Designing a minibinder against a DUF6884 domain protein

The target is a DUF6884 domain-containing protein from unclassified Theionarchaea.

Target sequence: MVKDMSQYLLIIGCSQKKDPSQTLMKALNRYNGVNFKVIKKFKRERKLPENLDIVIISAKYGFLKLDEYIDDYDLRMTKKRAQELHPAILNELEELISNNTYKEIFINLGKDYLPAIEGFEKYVTCPVLYAQGRIGEKLRDMKKWIIRISLFSENQKTLTDLVLQNSG

Starting binder: NEEEAVKKAFERQIESAKFYIKFFEEEGLKSPEAKKLLAELKIRNEEMKNALDSSVEKKIELMEKAIMTLFKLVEAFQKE

Predicted structure:
Amino acid sequence: MVKDMSQYLLIIGCSQKKDPSQTLMKALNRYNGVNFKVIKKFKRERKLPENLDIVIISAKYGFLKLDEYIDDYDLRMTKKRAQELHPAILNELEELISNNTYKEIFINLGKDYLPAIEGFEKYVTCPVLYAQGRIGEKLRDMKKWIIRISLFSENQKTLTDLVLQNSG
Amino acid sequence: NEEEAVKKAFERQIESAKFYIKFFEEEGLKSPEAKKLLAELKIRNEEMKNALDSSVEKKIELMEKAIMTLFKLVEAFQKE
Repeated sequence: MVKDMSQYLLIIGCSQKKDPSQTLMKALNRYNGVNFKVIKKFKRERKLPENLDIVIISAKYGFLKLDEYIDDYDLRMTKKRAQELHPAILNELEELISNNTYKEIFINLGKDYLPAIEGFEKYVTCPVLYAQGRIGEKLRDMKKWIIRISLFSENQKTLTDLVLQNSG
Repeated sequence: NEEEAVKKAFERQIESAKFYIKFFEEEGLKSPEAKKLLAELKIRNEEMKNALDSSVEKKIELMEKAIMTLFKLVEAFQKE
């Protein structure tokens, strides 16, 4: 169906702060950093668009999606670790981007994470936007991007609902 | 039917405006334009809350005003 391809991609780094539970849990719920708190709030409020893919760059696991189950762990991302993960992450990104026609890609990664995705732009034909500045400024940039795409998605649903009722 | 669909959309828009109002209050708007638009959005949301028993036509009018204000607010926020 028309909705089987996502239009937006957000790439974020993992966080050192994690839920300490010993059971496996979804990556979105495991990580407790500020980016994840924002995403959880948007999802809880039904303001996270269905056409948005979110990828996590994890120091331990490399390429993760929000719904993957992971354990607690203690491994900080470094440039060296990002370089070690780079070949595998780049292959995953190539496959993801090849299977989707993204309209925009947003990167919210700290400096130590960037080597993990170096060169991925060669697979991309849409604008790629990078969060700028210190942690708080990057968070604000990401919120600006998500709120905009959320607003467009929400208003298309409203219009669709009204059209469907007029068809009877 | 149209009346039920519009009522559901209206109620969803009230809740959606509530989300955006809280989001922008917590975020802290910087520009005078964005601050003015947030105040306007609050007015539009109160108008909708006070019109739950209104006609289909009135509900559509109020939703359109609120959505317009919200688009302008998000645009102003982008420019900060």

All structures and binding effects described here are model predictions, not experimental findings.

Design 1. How does binding shift, if at all, with L70I and F77D in the binder's third helix? Result: predicted binding shifts sharply downward. Ile70 still meets target Leu151, as the leucine does. Phe77 lies against target Arg140, Lys144 and Ile147, whereas Asp77 reaches only Lys144, forming a salt bridge. The new charge pair probably cannot replace the ring's broad cover, though the two mutations are not tested apart.

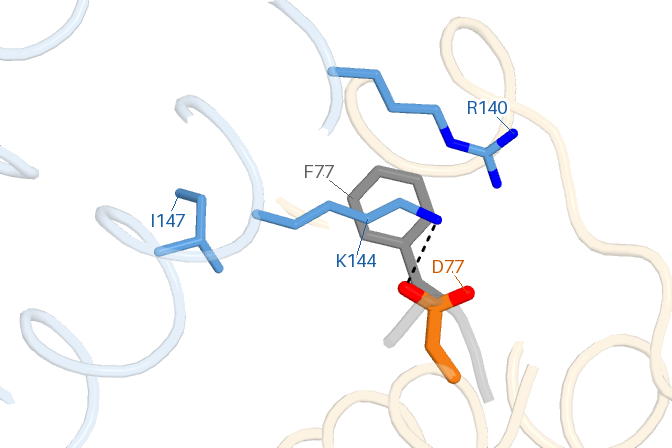
F77D beside target Arg140, Lys144 and Ile147, with the old side chain gray, the new one orange and target residues blue. Dashes in these pictures mark polar contacts in a single prediction; some don't hold up in repeat predictions, and the text doesn't count them.

Design 2. Does pairing F23L in helix 1 with V74I in helix 3 improve binding, or is it a liability? Result: it is a major predicted liability. Leu23 keeps the phenylalanine's contacts with target Phe42 and Ile147 but loses Lys143. Ile74 stays on target Leu151 and trades Arg148 for Ile147, while binder Tyr20 loses Ile147 and its hydrogen bond to Glu154. Even among hydrophobic side chains, shape seems to matter.

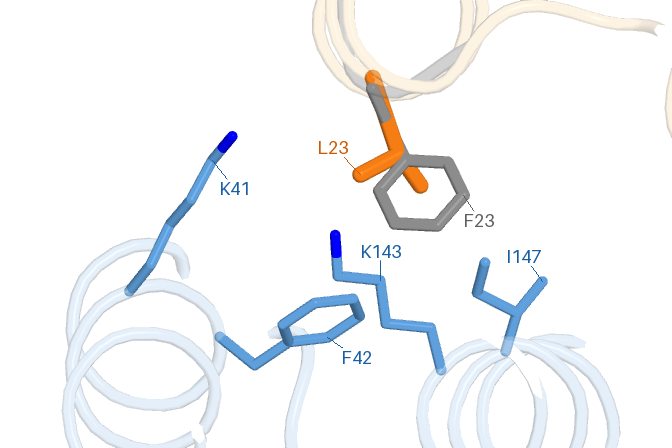
F23L with target Lys41, Phe42, Lys143 and Ile147.

Design 3. How do Q13E and F19M, both in helix 1, alter recognition of the target? Result: modelled recognition worsens greatly. Phe19 spans target Phe42, Glu45, Lys47 and Ile147, of which Met19 retains only Lys47. Gln13 has no steady partner, and Glu13 puts a negative charge near target Glu154. Lost packing and repulsion could both contribute.

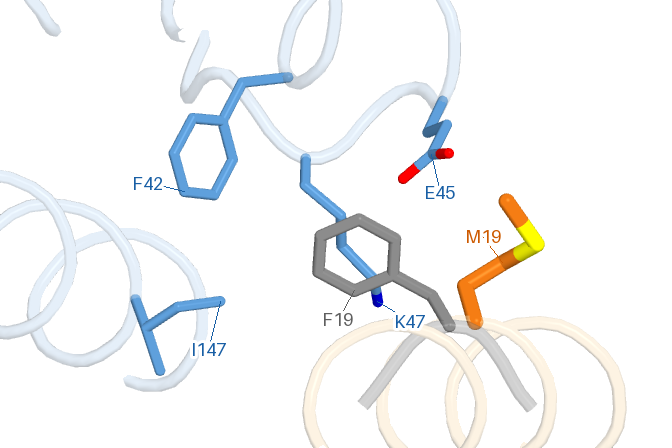
F19M with target Phe42, Glu45, Lys47 and Ile147.

Design 4. Which way does binding move with F19Q and Y20L in helix 1? Result: predicted binding falls steeply. Gln19 only grazes target Glu45. Leu20 merely brushes target Ile147 and cannot make the tyrosine's hydrogen bond to Glu154. The binder changes position, and its Arg12 loses a salt bridge to target Asp161, suggesting that the two rings help hold it in place.

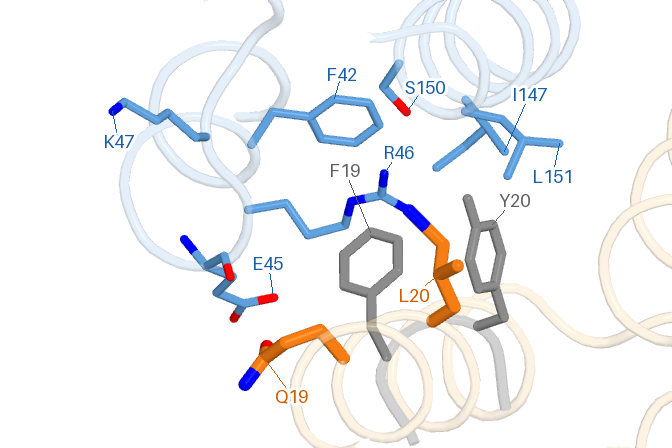
F19Q and Y20L with target Phe42, Glu45, Arg46, Lys47, Ile147, Ser150 and Leu151.

Design 5. Do E46Q in helix 2 and I67M in helix 3 help or hinder binding? Result: they improve predicted binding, and this design becomes the current lead. Binder position 46 has no steady target contact before or after. Ile67 hardly reaches target Asn155, but the longer, flexible Met67 settles against both Asn155 and Leu151. That reach is a plausible cause, although removing the charge at 46 may also count.

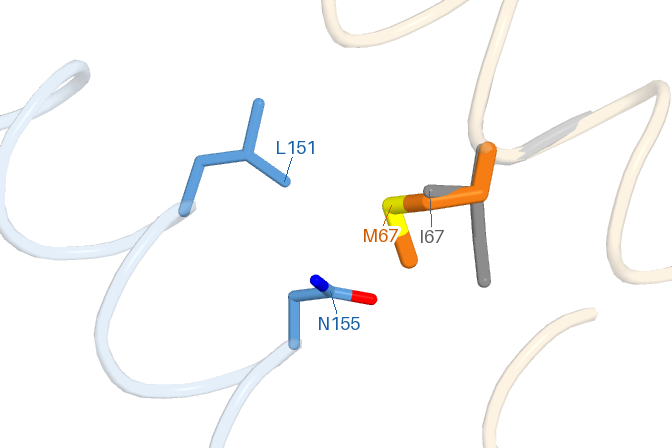
I67M with target Leu151 and Asn155.

Design 6. What do K30Y, in the loop after helix 1, and L70F in helix 3 do to recognition? Result: modelled recognition worsens. Tyr30 keeps the lysine's contact with target Arg140 without its like charge, and Phe70 stays on target Leu151. However, binder Tyr20 loses Leu151 and its hydrogen bond to Glu154. The bulkier residues may disturb a neighbour's fit.

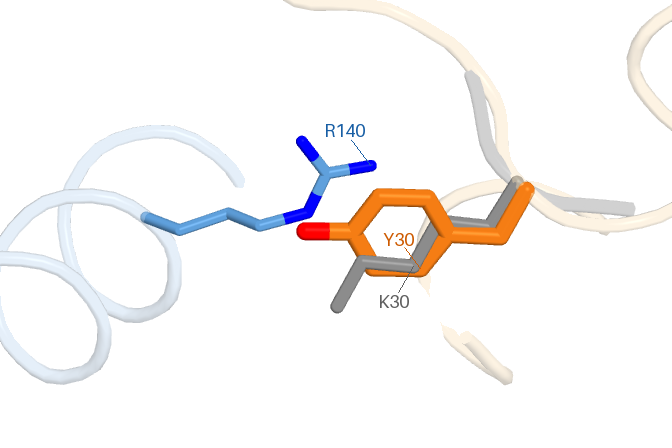
K30Y with target Arg140.

Design 7. Does binding shift with R12L and E27A in helix 1? Result: predicted binding shifts downward. Leu12 gives up the arginine's salt bridge to target Asp161. Ala27 keeps a backbone hydrogen bond to target Arg140 but lacks the glutamate's salt bridges to Arg140 and Lys143. Charge pairing at one or both sites appears useful.

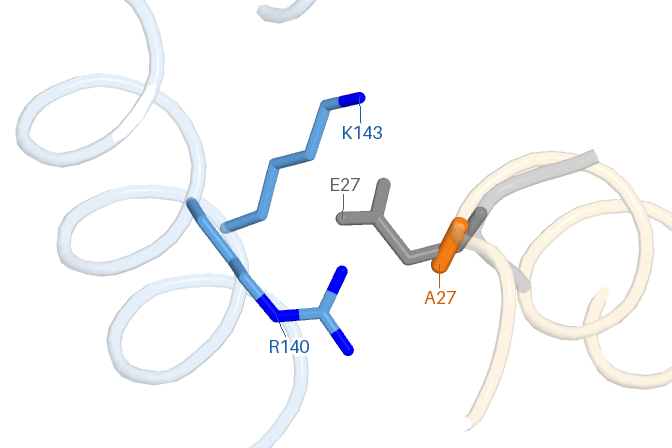
E27A with target Arg140 and Lys143.

Design 8. Are F71I in helix 3 and E80M at the binder's C-terminus an asset or a liability? Result: they are a predicted liability. Phe71 touches target Leu151, Phe152 and Asn155, while the smaller Ile71 reaches only Leu151. Met80 preserves a backbone hydrogen bond to target Lys144 but cannot form the glutamate's salt bridge to Arg140. Either loss could account for the decline.

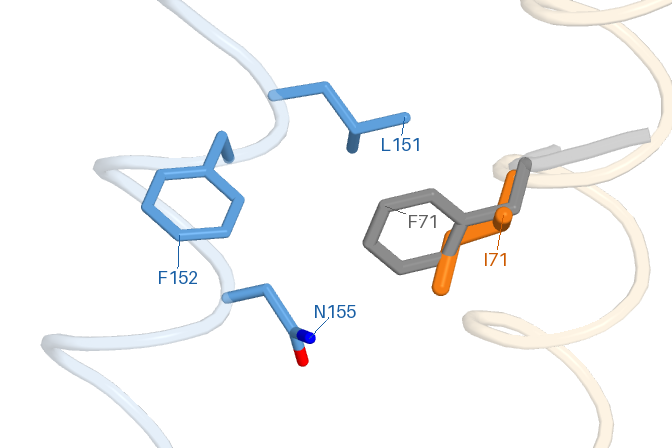
F71I with target Leu151, Phe152 and Asn155.

Design 9. How is recognition affected by F19N and E26Q in helix 1? Result: modelled recognition is much poorer. The small, polar Asn19 leaves target Phe42 and only skims Glu45, Arg46 and Lys47. Gln26 replaces a salt bridge to target Lys41 with a hydrogen bond. Together with designs 3 and 4, this suggests that position 19 needs a broad ring.

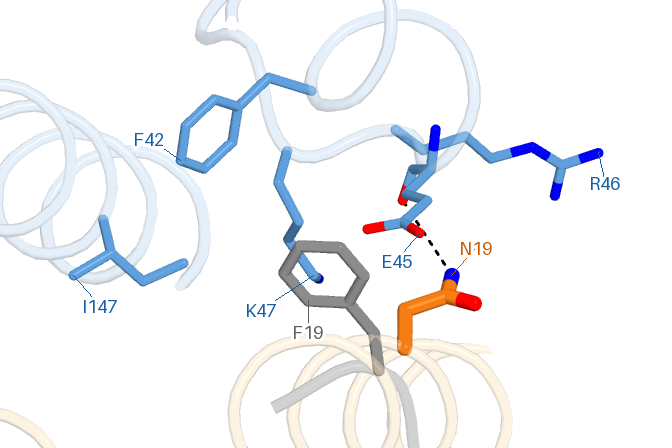
F19N with target Phe42, Glu45, Arg46, Lys47 and Ile147.

Design 10. Where does binding go with Y20Q in helix 1 and K30R in the following loop? Result: predicted binding drops sharply. In the current lead, Tyr20 rests on target Ile147 and Leu151 and hydrogen bonds to Glu154. Gln20 makes only glancing contact with target Lys47 and Glu154. Arg30 sits by target Arg140 much as the lysine does, so the missing ring is the likelier cause.

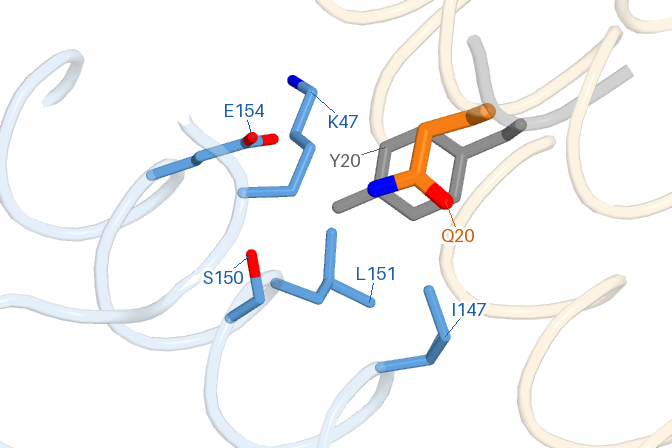
Y20Q with target Lys47, Ile147, Ser150, Leu151 and Glu154.

Design 11. Do A9F and Y20L in helix 1 improve binding or impair it? Result: they severely impair predicted binding. Phe9 makes fuller contact with target Thr158 than the alanine does, but Leu20 meets target Lys47 in place of Ile147, Leu151 and Glu154. The salt bridge from binder Arg12 to target Asp161 also disappears. Hydrophobicity alone seems insufficient at position 20.

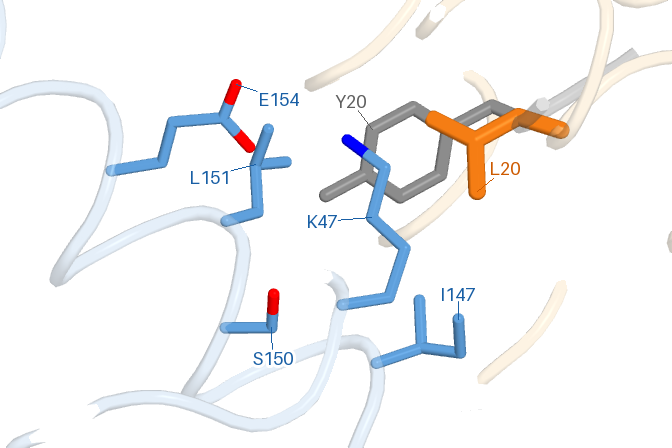
Y20L with target Lys47, Ile147, Ser150, Leu151 and Glu154.

Design 12. How do E2S in helix 1 and F71Y in helix 3 change recognition? Result: modelled recognition worsens. The short Ser2 keeps little of the glutamate's contact with target Asn166. Tyr71 holds target Leu151 but loses Phe152 and Asn155, and binder Met67 also leaves Asn155. The added hydroxyl may fit poorly here.

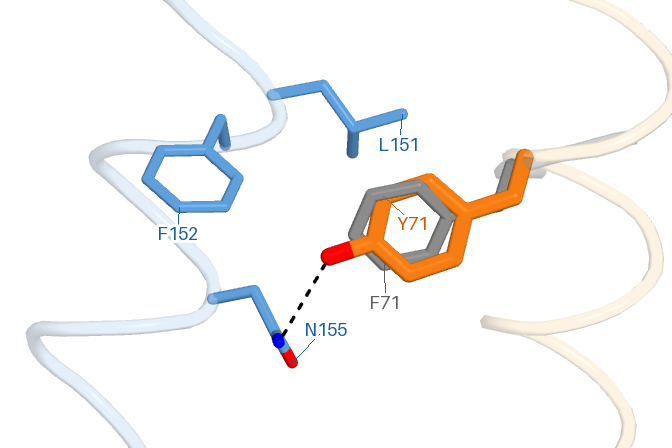
F71Y with target Leu151, Phe152 and Asn155.

Design 13. What shift in binding, if any, follows K30Y in the loop and E80L at the C-terminus? Result: predicted binding shifts far downward. Tyr30 now has no steady partner, and Leu80 loses both the salt bridge to target Arg140 and the backbone hydrogen bond to Lys144. Binder Glu27 and Gly28 also lose their backbone hydrogen bonds to Arg140, so a whole polar network appears to loosen.

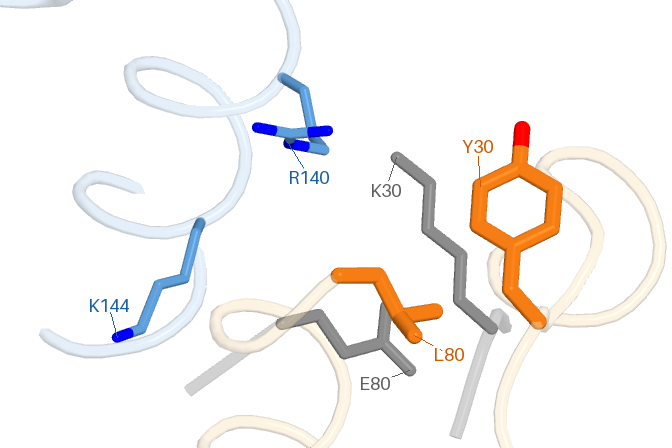
E80L and K30Y with target Arg140 and Lys144.

Design 14. Is combining F19W in helix 1 with E64L in helix 3 a gain or a liability? Result: it is a predicted gain, and this design becomes the current lead. Trp19 keeps contact with target Phe42 and Lys47 and adds a hydrogen bond to Glu45, which a phenylalanine side chain cannot supply. Binder position 64 has no steady partner either way, but nearby Met67 gains target Thr158 and Leu159. Both mutations may contribute, outweighing the lost salt bridge between binder Glu26 and target Lys41.

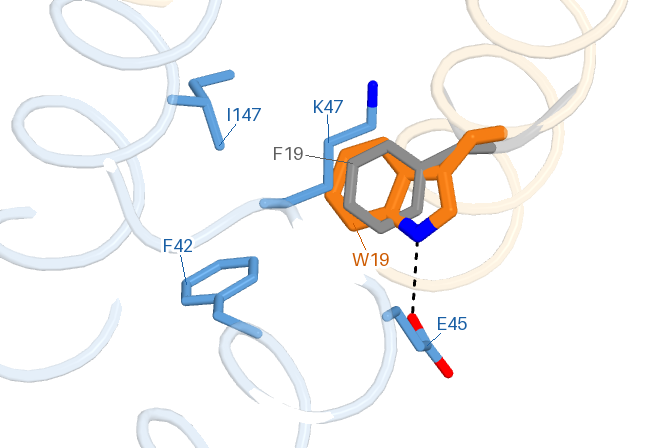
F19W with target Phe42, Glu45, Lys47 and Ile147.

Design 15. What happens to recognition with M67L in helix 3 and E80L at the C-terminus? Result: modelled recognition deteriorates greatly. Met67 covers target Asn155, Thr158 and Leu159, whereas the branched Leu67 scarcely reaches Asn155. Leu80 again gives up the bonds to target Arg140 and Lys144. Lost reach and lost charge pairing probably both matter.

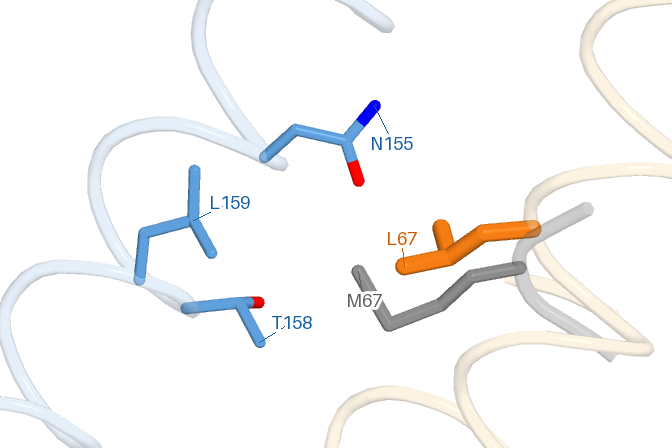
M67L with target Asn155, Thr158 and Leu159.

Design 16. Does binding move with A5K in helix 1 and M63I in helix 3? Result: predicted binding stays about the same, and the current lead is kept. Lys5 loses the alanine's contact with target Gln165. Ile63 meets target Leu162 as the methionine does, and binder Ile60 joins it there. This end of the interface seems fairly tolerant.

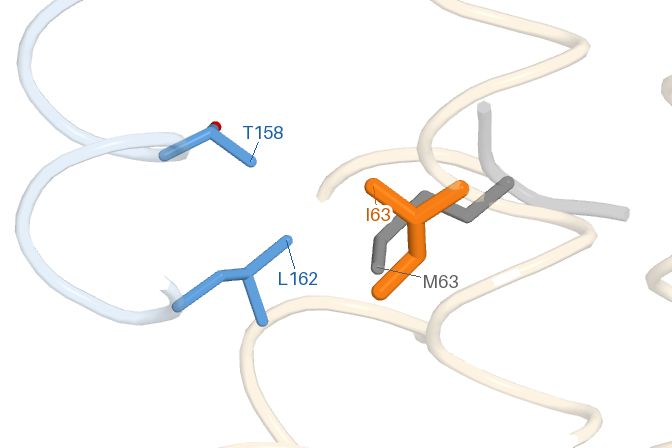
M63I with target Thr158 and Leu162.

Design 17. Do E2D and F24D in helix 1 benefit binding, or are they a liability? Result: they are a predicted liability. Asp2 firms up a faint contact with target Gln165, and position 24 has no steady partner before or after. Binder Val74 loses target Ile147, but the contacts do not clearly explain the decline. Replacing a ring with a charge may unsettle the binder's own fold.

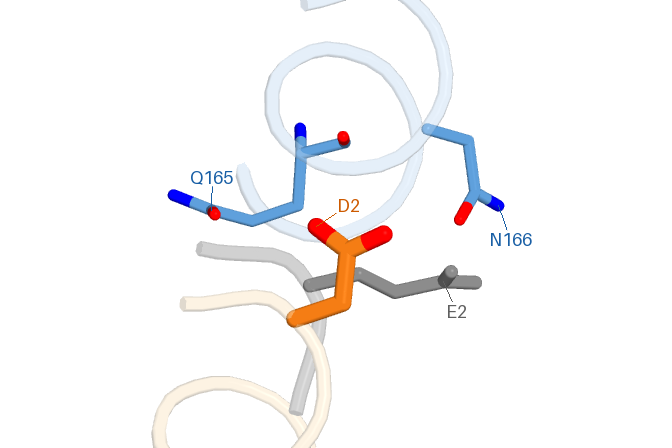
E2D with target Gln165 and Asn166.

The best design overall is design 14, which carries E46Q, I67M, F19W and E64L. It is predicted to bind better than the starting binder, with a confidently modelled interface.

Final binder: NEEEAVKKAFERQIESAKWYIKFFEEEGLKSPEAKKLLAELKIRNQEMKNALDSSVEKKIELMLKAMMTLFKLVEAFQKE

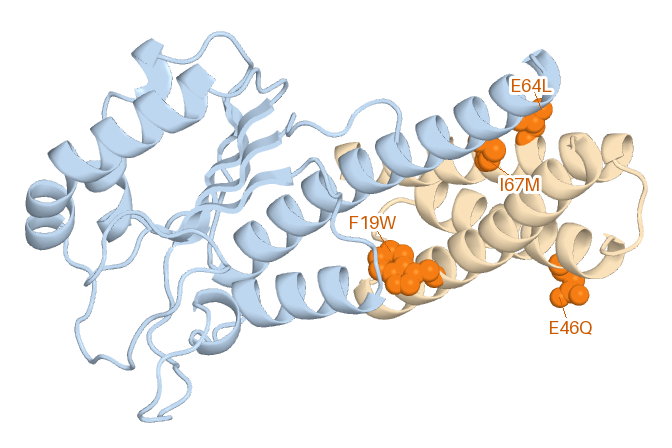
The final complex, with the target pale blue, the binder pale orange and side chains that differ from the start as orange spheres.

What does this target want from a binder? Since mutations come in pairs, individual preferences are inferences. The predictions favor aromatic side chains on helix 1: Trp19 against target Phe42, Glu45 and Lys47, Tyr20 over Ile147 and Leu151, and Phe23 against Phe42, Lys143 and Ile147. On helix 3, they favor a long, flexible Met67 along target Asn155, Thr158 and Leu159, compact hydrophobic Leu70 and Val74 at Leu151, and Phe77 against Arg140 and Lys144. Phe71 is also worth keeping, although it makes no steady contact in the final model.

Around this core, the predictions favor complementary charges: binder Glu27 and Glu80 for target Arg140, with Glu27 also meeting Lys143, and binder Arg12 for target Asp161. They argue against trading the rings for smaller or non-aromatic side chains, putting branched residues at 67, or making position 80 hydrophobic.